Q: What is the target, and where does the binder sit?

A: It is a Tfx family DNA-binding protein from Thermoprotei, possibly just one domain of it. The site combines a partly hydrophobic helical surface with arginine-rich loop residues.

Q: Here is the target sequence: MSREHKYGLLSERQYKVLKMRIMGYTQEEIAKIMNTSRSNISIIEKNAWKNIRIALKTLDVYKEMFSIEKMIIKPSTHTLDIPRIIFEKADELGIKLKINLPYIQALLHIKADKCIKRRRVVRPIQIMILRDGDIEIRCENEDSLDEKI

And here is the starting design, a 63-residue minibinder: NEEEELLEELEEISARLLDFIKENYIGRGVSKLSPEREAEFRFYISIWDRIEDAIDALRERLQ

A model of the two together, with the target as the first chain:
């Protein structure tokens, strides 16, 4: 990425506003710091979140498009089985994963917590192995099932 | 208090058992286990689950 894409889809102003919001500043406080109105900060923040949402959707589409293996983890599967299932599949396919066990566990916590209860899968979890050795984890829920298509 | 100390001890034991399970049965170079090693993995998972259930129960009581 060149200097022009330092913050991806975010402008420098959008990045600064989001960073301060995450640190706990109100829009009014940010407006004072940046010498502008609170309403202008509100617009900048709204557009920043819109850009983030679009970027996340683009990544989801990319991951789906460039997935080379898709697996469904069945309900009742123990969460400690999931990394082994992933490693076994990668070995079968001859794929060199660029991720490790701690990463898988963190990703399960972030992406699949609603599909796991008491160390067991309670709703199907989709796992994709990507062409570059990364993985993606998606947790189906009632909304996802309704949108199935 | 004593209940909080018991919880801390259980959490420490759980963490050590989990590390043992991960080190011996879950790894990039250990993708397929023999039937004997599979049974060992299942045994240690079952023990870890019972410890975690006890931890969950004690945490709920201490709230």
């Amino acid at each position: 990425m060149s200097r022009e894409h330092k913050y991806g889809l975010l402008s420098e102003r959008q990045y600064k506003v989001l960073k301060m919001r995450i640190m706990g500043y109100t829009q009014e406080e940010i407006a004072k710091i940046m010498n502008t109105s609170r309403s202008n900060i509100s617009i900048i923040e709204k557009n920043a979140w819109k850009n983030i949402r679009i970027a996340l959707k683009t990544l989801d589409v990319y991951k789906e498009m460039f997935s080379i293996e898709k697996m469904i983890i069945k309900p009742s599967t123990h969460t400690l089985d999931i990394p082994r299932i992933i490693f076994e599949k990668a070995d079968e396919l001859g794929i060199k994963l660029k991720i490790n066990l701690p990463y898988i566990q963190a990703l399960l916590h972030i992406k699949a917590d609603k599909c796991i209860k008491r160390r067991r899968v309670v709703r199907p979890i989709q796992i994709m192995i990507l062409r570059d050795g990364d993985i993606e984890i998606r947790c189906e829920n009632e909304d996802s099932l309704d949108e199935k298509i | 208090n004593e209940e909080e100390e018991l919880l801390e001890e259980l959490e420490e034991i759980s963490a050590r058992l989990l590390d043992f399970i991960k080190e011996n049965y879950i790894g990039r170079g250990v993708s397929k286990l023999s039937p004997e090693r599979e049974a060992e993995f299942r045994f240690y998972i079952s023990i870890w689950d019972r410890i975690e259930d006890a931890i969950d129960a004690l945490r709920e009581r201490l709230q």

Which residues make up the site?

A: The target's helices supply L80, D81, P83, R84, F87, E88, D91, L101 and Q105, and its loops supply H78, R118, R119 and R120. Any residue numbered above 63 is the target's, and all substitutions are in the binder. Every structure and binding effect here is a computed prediction, not a measurement. Each round builds on the best design so far and is compared with it.

Q: The first round pairs S31K with I45Y. The binder's loop residue S31 touches the target's F87 and E88 and hydrogen-bonds to D91, while I45, on helix 2, rests on H78 and L80. Would that be an upgrade?

A: No, a large predicted downgrade, with no reliable binding pose. Both side chains grow, so crowding is plausible, but either could be responsible.

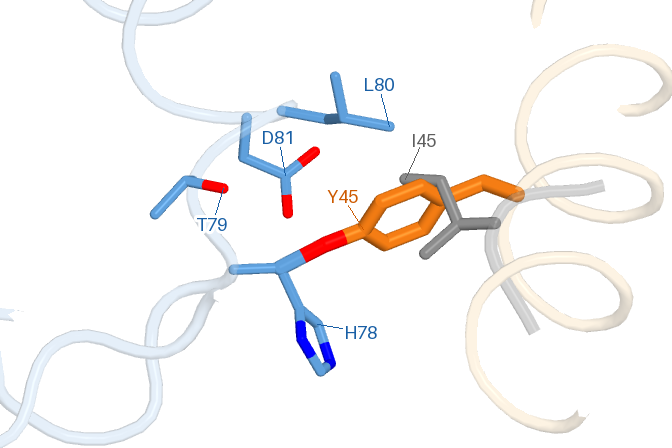
I45Y near H78 and L80, with the old side chain gray, the new one orange and target residues blue. In every panel, a dashed line is a polar contact in that particular model; the text follows the consensus of the predictions, so the two can differ.

Q: Loop residue R28 lies against F87 and L97 and hydrogen-bonds to the L97 backbone. D53, on helix 2, forms a salt bridge with R119. How do R28F and D53Q affect affinity?

A: Predicted affinity drops sharply, and the binder cannot be placed with confidence. Neither replacement can keep its predecessor's charge, but their effects cannot be separated.

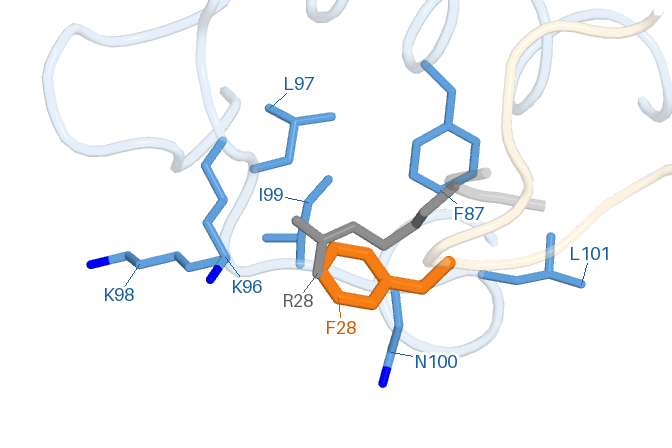
R28F near the target's F87 and L97.

Q: On helix 2, F41 leans on R84, and D56 pairs with R118 and R119. What is the consequence of F41Y with D56E?

A: Enhanced predicted binding, so both carry forward. Y41 still leans on R84 and adds hydrogen bonds to D81 and the L80 backbone. E56 keeps the salt bridges, and the binder's S31 gains a backbone hydrogen bond with R84. The tyrosine hydroxyl is an appealing explanation, though glutamate's longer reach may contribute.

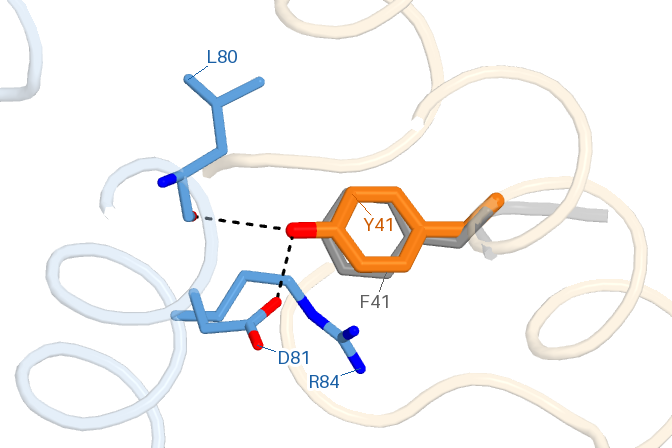
F41Y beside the target's L80, D81 and R84.

Q: D49, on helix 2, hydrogen-bonds to H78 and forms salt bridges with R119 and R120. Would D49W be an upgrade?

A: No, a steep predicted downgrade, without a dependable pose. Tryptophan removes the negative charge and adds bulk, which probably suits this basic patch poorly.

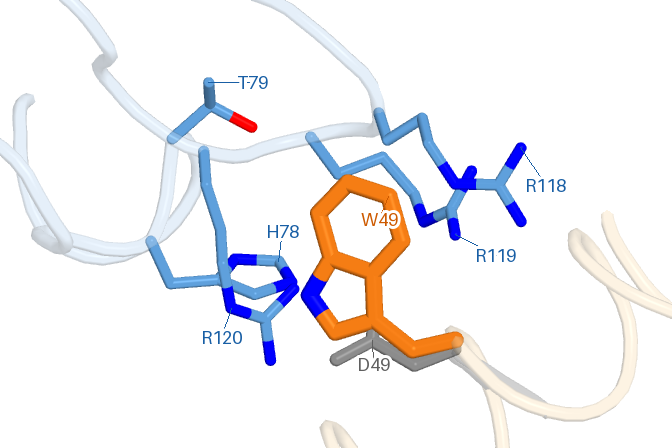
D49W laid onto the earlier design's pose, near H78, R119 and R120.

Q: In the best design so far, R28 touches F87. What does R28H do to affinity?

A: It has no discernible predicted effect and is not kept. H28 still touches F87. The binder's I26 gains contact with that ring, while S31 loses it, along with its bond to D91. These shifts may offset each other, and arginine seems dispensable here.

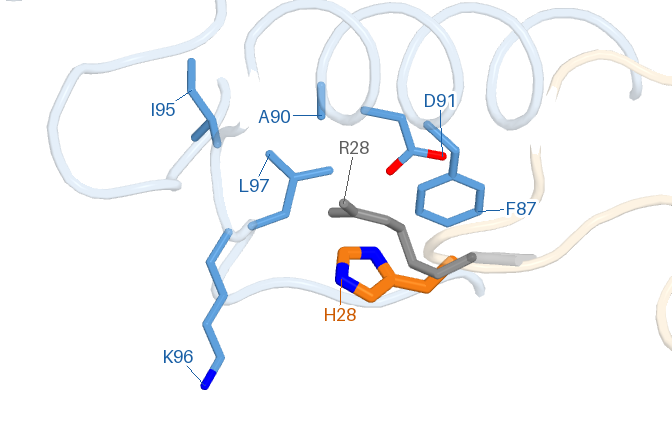
R28H near the target's F87 and D91.

Q: Next come R28P, S31A and I45V. R28 touches F87, and I45 touches H78 and L80. S31 meets F87 and E88 and hydrogen-bonds with R84 and D91. How does binding respond?

A: Predicted binding is enhanced, and all three carry forward. P28 rests on F87, A31 on E88 and V45 on H78, while I26 also reaches F87. Proline may stiffen the loop, and smaller side chains may seat more easily, but no single substitution can take the credit.

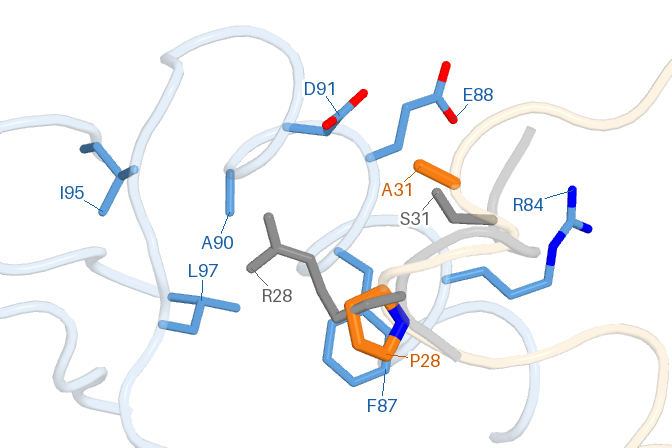
S31A and R28P near the target's R84, F87, E88 and D91.

Q: K22, on helix 1, lies against L101, and D53 pairs with R119. Would K22R with D53Q be an upgrade?

A: No, a major predicted downgrade. R22 keeps the L101 contact and hydrogen-bonds to Q105, and I26 reaches P83, but Q53 only grazes R119. The lost salt bridge is the likelier cause, though it is not isolated.

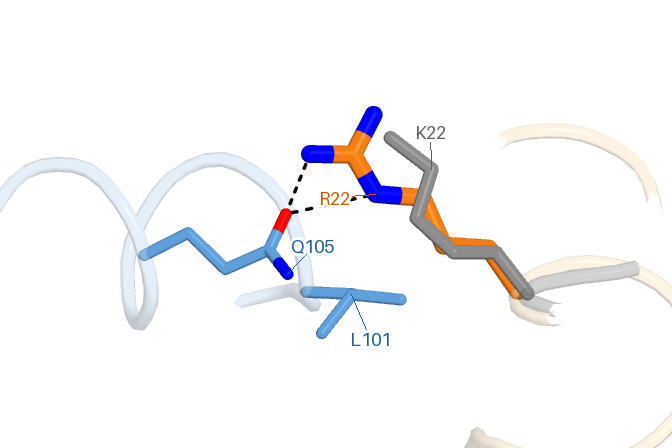
K22R beside the target's L101 and Q105.

Q: With K22 still against L101, how does K22E alone affect affinity?

A: There is no discernible predicted effect, so lysine stays. E22 touches L101 and hydrogen-bonds to Q105. Since reversing the charge is tolerated, the side chain's carbon stem may matter more than its tip.

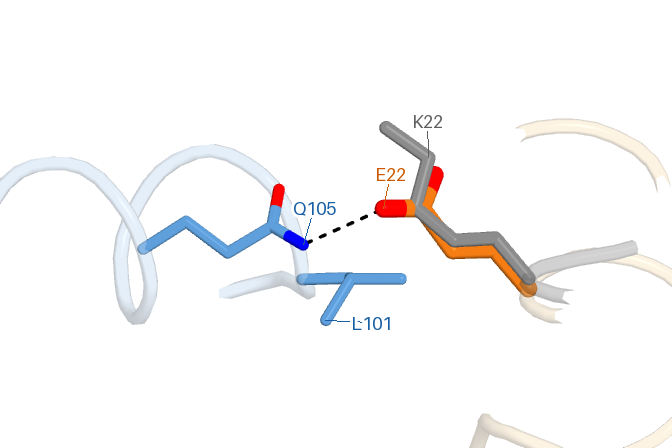
K22E beside the target's L101 and Q105.

Q: P28 rests on F87, and D53 pairs with R119. Y41 leans on R84 and hydrogen-bonds to D81 and the backbone around L80. What follows from P28Q, Y41F and D53V?

A: Greatly reduced predicted binding. Q28 leaves F87 and merely brushes N100, F41 retains only the R84 contact, and V53 hardly reaches R119. Any of these losses could matter.

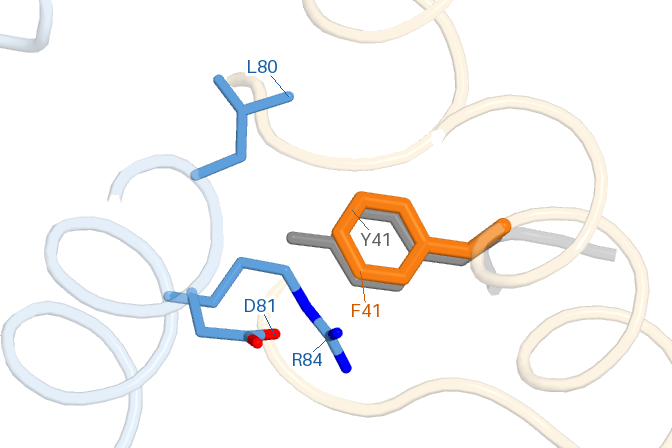
Y41F beside the target's L80, D81 and R84.

Q: L18, on helix 1, touches L80. R42, on helix 2, pairs with D81 but sits near the like-charged R84. Would L18F with R42E be an upgrade?

A: No, a large predicted downgrade. F18 touches L80 and Q105, while E42 has no lasting contact with the target. Repulsion from D81 may outweigh any relief near R84, although the larger ring could also be at fault.

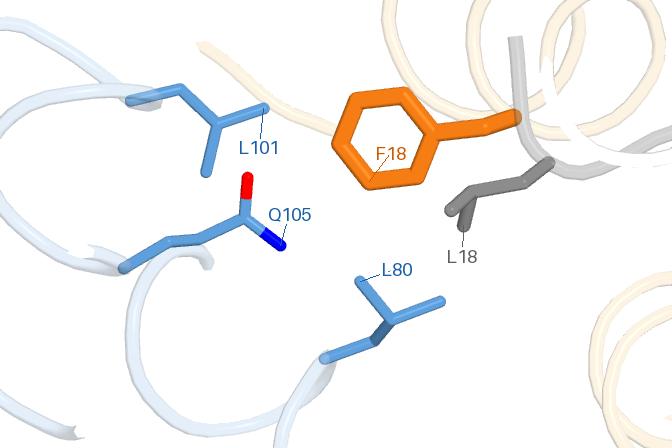
L18F near the target's L80, L101 and Q105.

Q: A31 touches E88. What does A31V do to affinity?

A: Predicted affinity increases, and valine carries forward. V31 reaches F87 and D91 as well as E88, although the binder's L33 slips off R84. A compact, branched side chain probably fills this spot on the helix better than alanine.

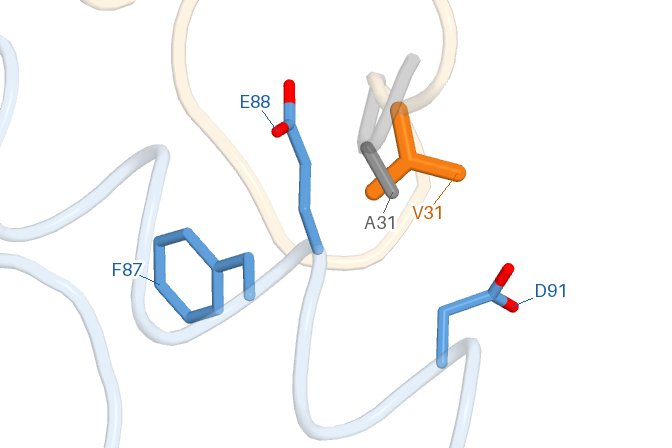
A31V against the target's F87, E88 and D91.

Q: E38, on helix 2, forms a salt bridge with R84. What is the consequence of E38W?

A: Strongly reduced predicted binding. W38 lies against R84, L33 regains contact with it, and the binder's Y25 makes a backbone hydrogen bond with it. R42 also no longer sits close to R84. These gains apparently cannot replace the charge pairing.

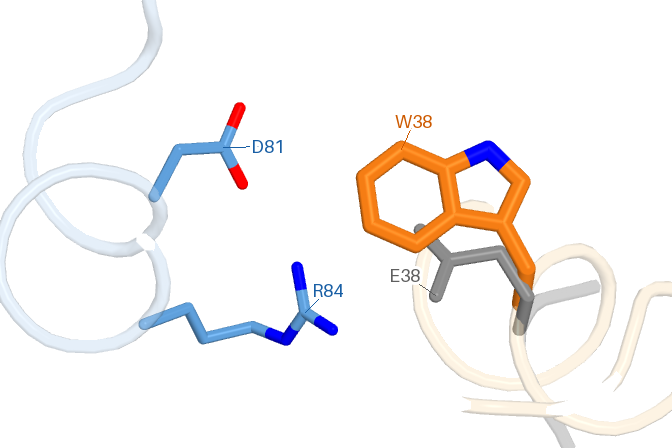
E38W near the target's D81 and R84.

Q: Loop residue L33 now only grazes R84. Would L33Q be an upgrade?

A: No, a predicted downgrade. Q33 also just grazes R84, and Y25 gains a backbone hydrogen bond there, but V31 loses its contacts with F87, E88 and D91. Leucine may hold the loop in the shape that presents V31.

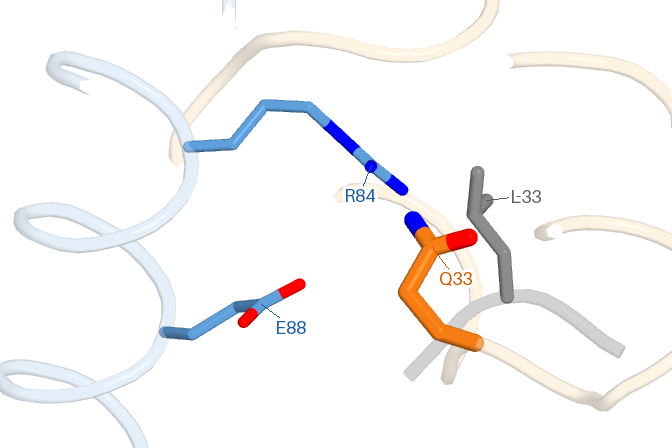
L33Q near the target's R84 and E88.

Q: Its neighbor K32 only brushes E88. How does K32V affect affinity?

A: Predicted affinity decreases. V32 makes no persistent target contact, and the contacts explain little. Weaker long-range attraction to E88 or an altered loop shape are possibilities.

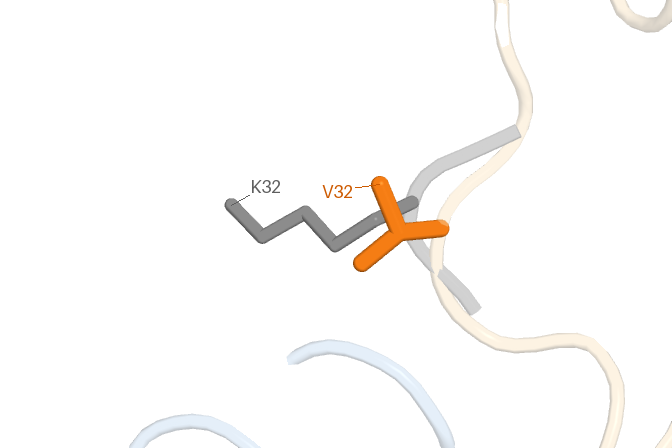
K32V, with no target residue close enough to be drawn.

Q: E38 pairs with R84, while Y41 leans on R84 and hydrogen-bonds to L80 and D81. What follows from E38D with Y41E?

A: Greatly reduced predicted binding, with no trustworthy pose. Aspartate may be too short to reach R84, and E41 would trade the ring for a negative charge near D81. Their shares are unknown.

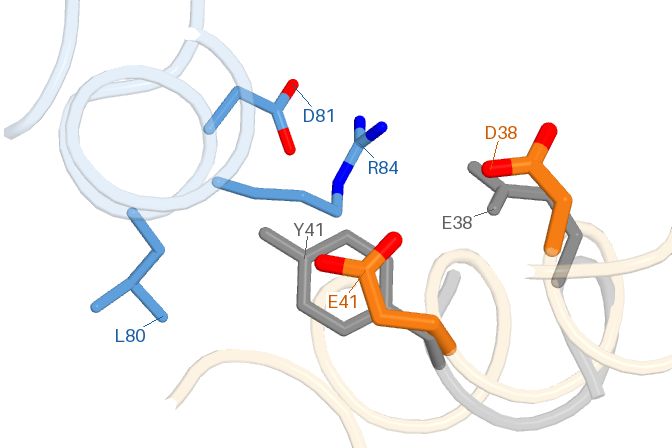
Y41E and E38D near the target's L80, D81 and R84.

Q: D49 still engages H78, R119 and R120. Would D49S be an upgrade?

A: No, a large predicted downgrade. S49 keeps the hydrogen bond to H78 but loses the salt bridges. Small serine and bulky tryptophan both fare badly, which points to the missing charge.

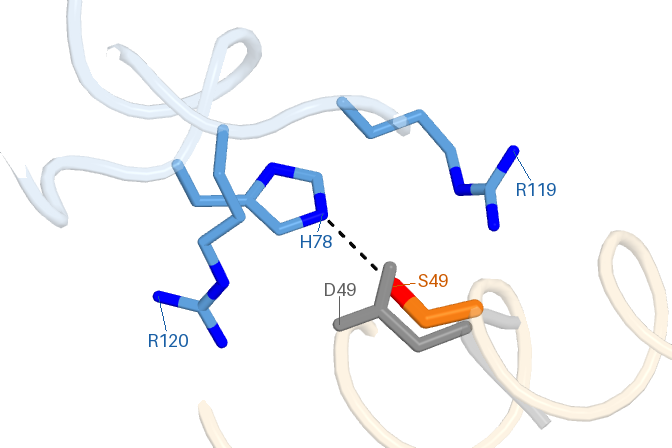
D49S near the target's H78, R119 and R120.

Q: Y25, on helix 1, only brushes R84, and E56 pairs with R118 and R119. How do Y25E and E56D affect affinity?

A: Predicted affinity falls steeply, and the pose becomes uncertain. Aspartate at position 56 makes those salt bridges in the starting design, so suspicion leans toward Y25E, perhaps through disturbed packing within the binder. Neither substitution is isolated, however.

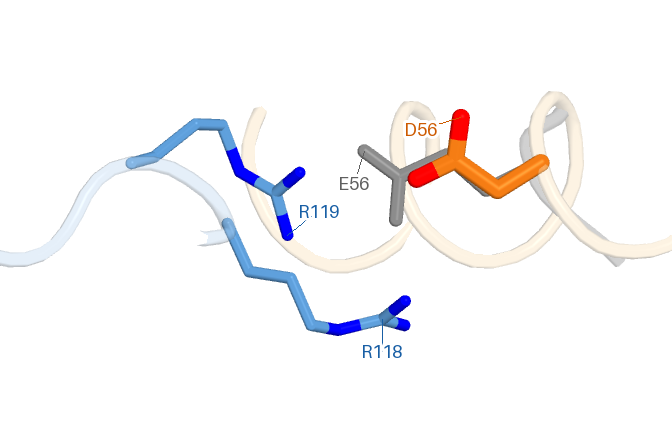
E56D laid onto the earlier design's pose, near R118 and R119.

Q: Which design is best overall?

A: The one combining R28P, S31V, F41Y, I45V and D56E. It is predicted to bind far better than the start, with a confidently modelled interface.

Its sequence is: NEEEELLEELEEISARLLDFIKENYIGPGVVKLSPEREAEYRFYVSIWDRIEDAIEALRERLQ

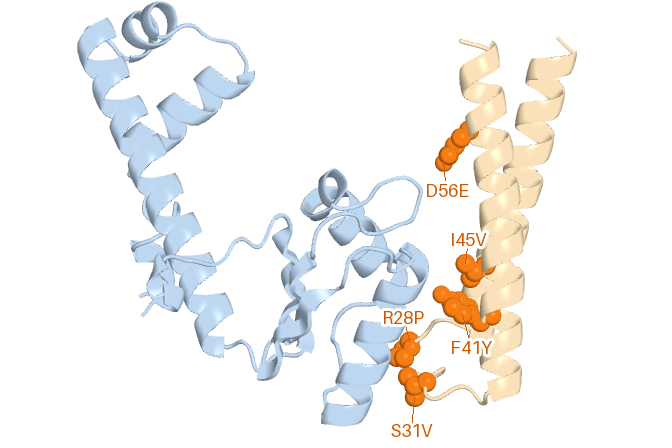
The final complex, with the target pale blue, the binder pale orange and side chains that differ from the start as orange spheres.

Q: What does this target want from a binder?

A: The predictions favor acidic side chains along helix 2: E38 for the target's R84, and D49, D53 and E56 for its R118 to R120 patch. The evidence is clearest at 38 and 49, since D53 only changes alongside other residues. Around the target's D81, they favor keeping Y41 for hydrogen bonds and R42 for a salt bridge, though neither is tested alone.

Toward the target's F87, they favor compact nonpolar loop residues, particularly V31, accompanied by I26 and P28 and apparently supported by K32 and L33. The binder's L18, V45 and W48 cover the H78 and L80 region, while position 22 accepts lysine or glutamate against L101.

The predictions argue against neutralizing the acids that face arginines, even in exchange for a large ring, and against assuming that a loop residue with little target contact is free to change.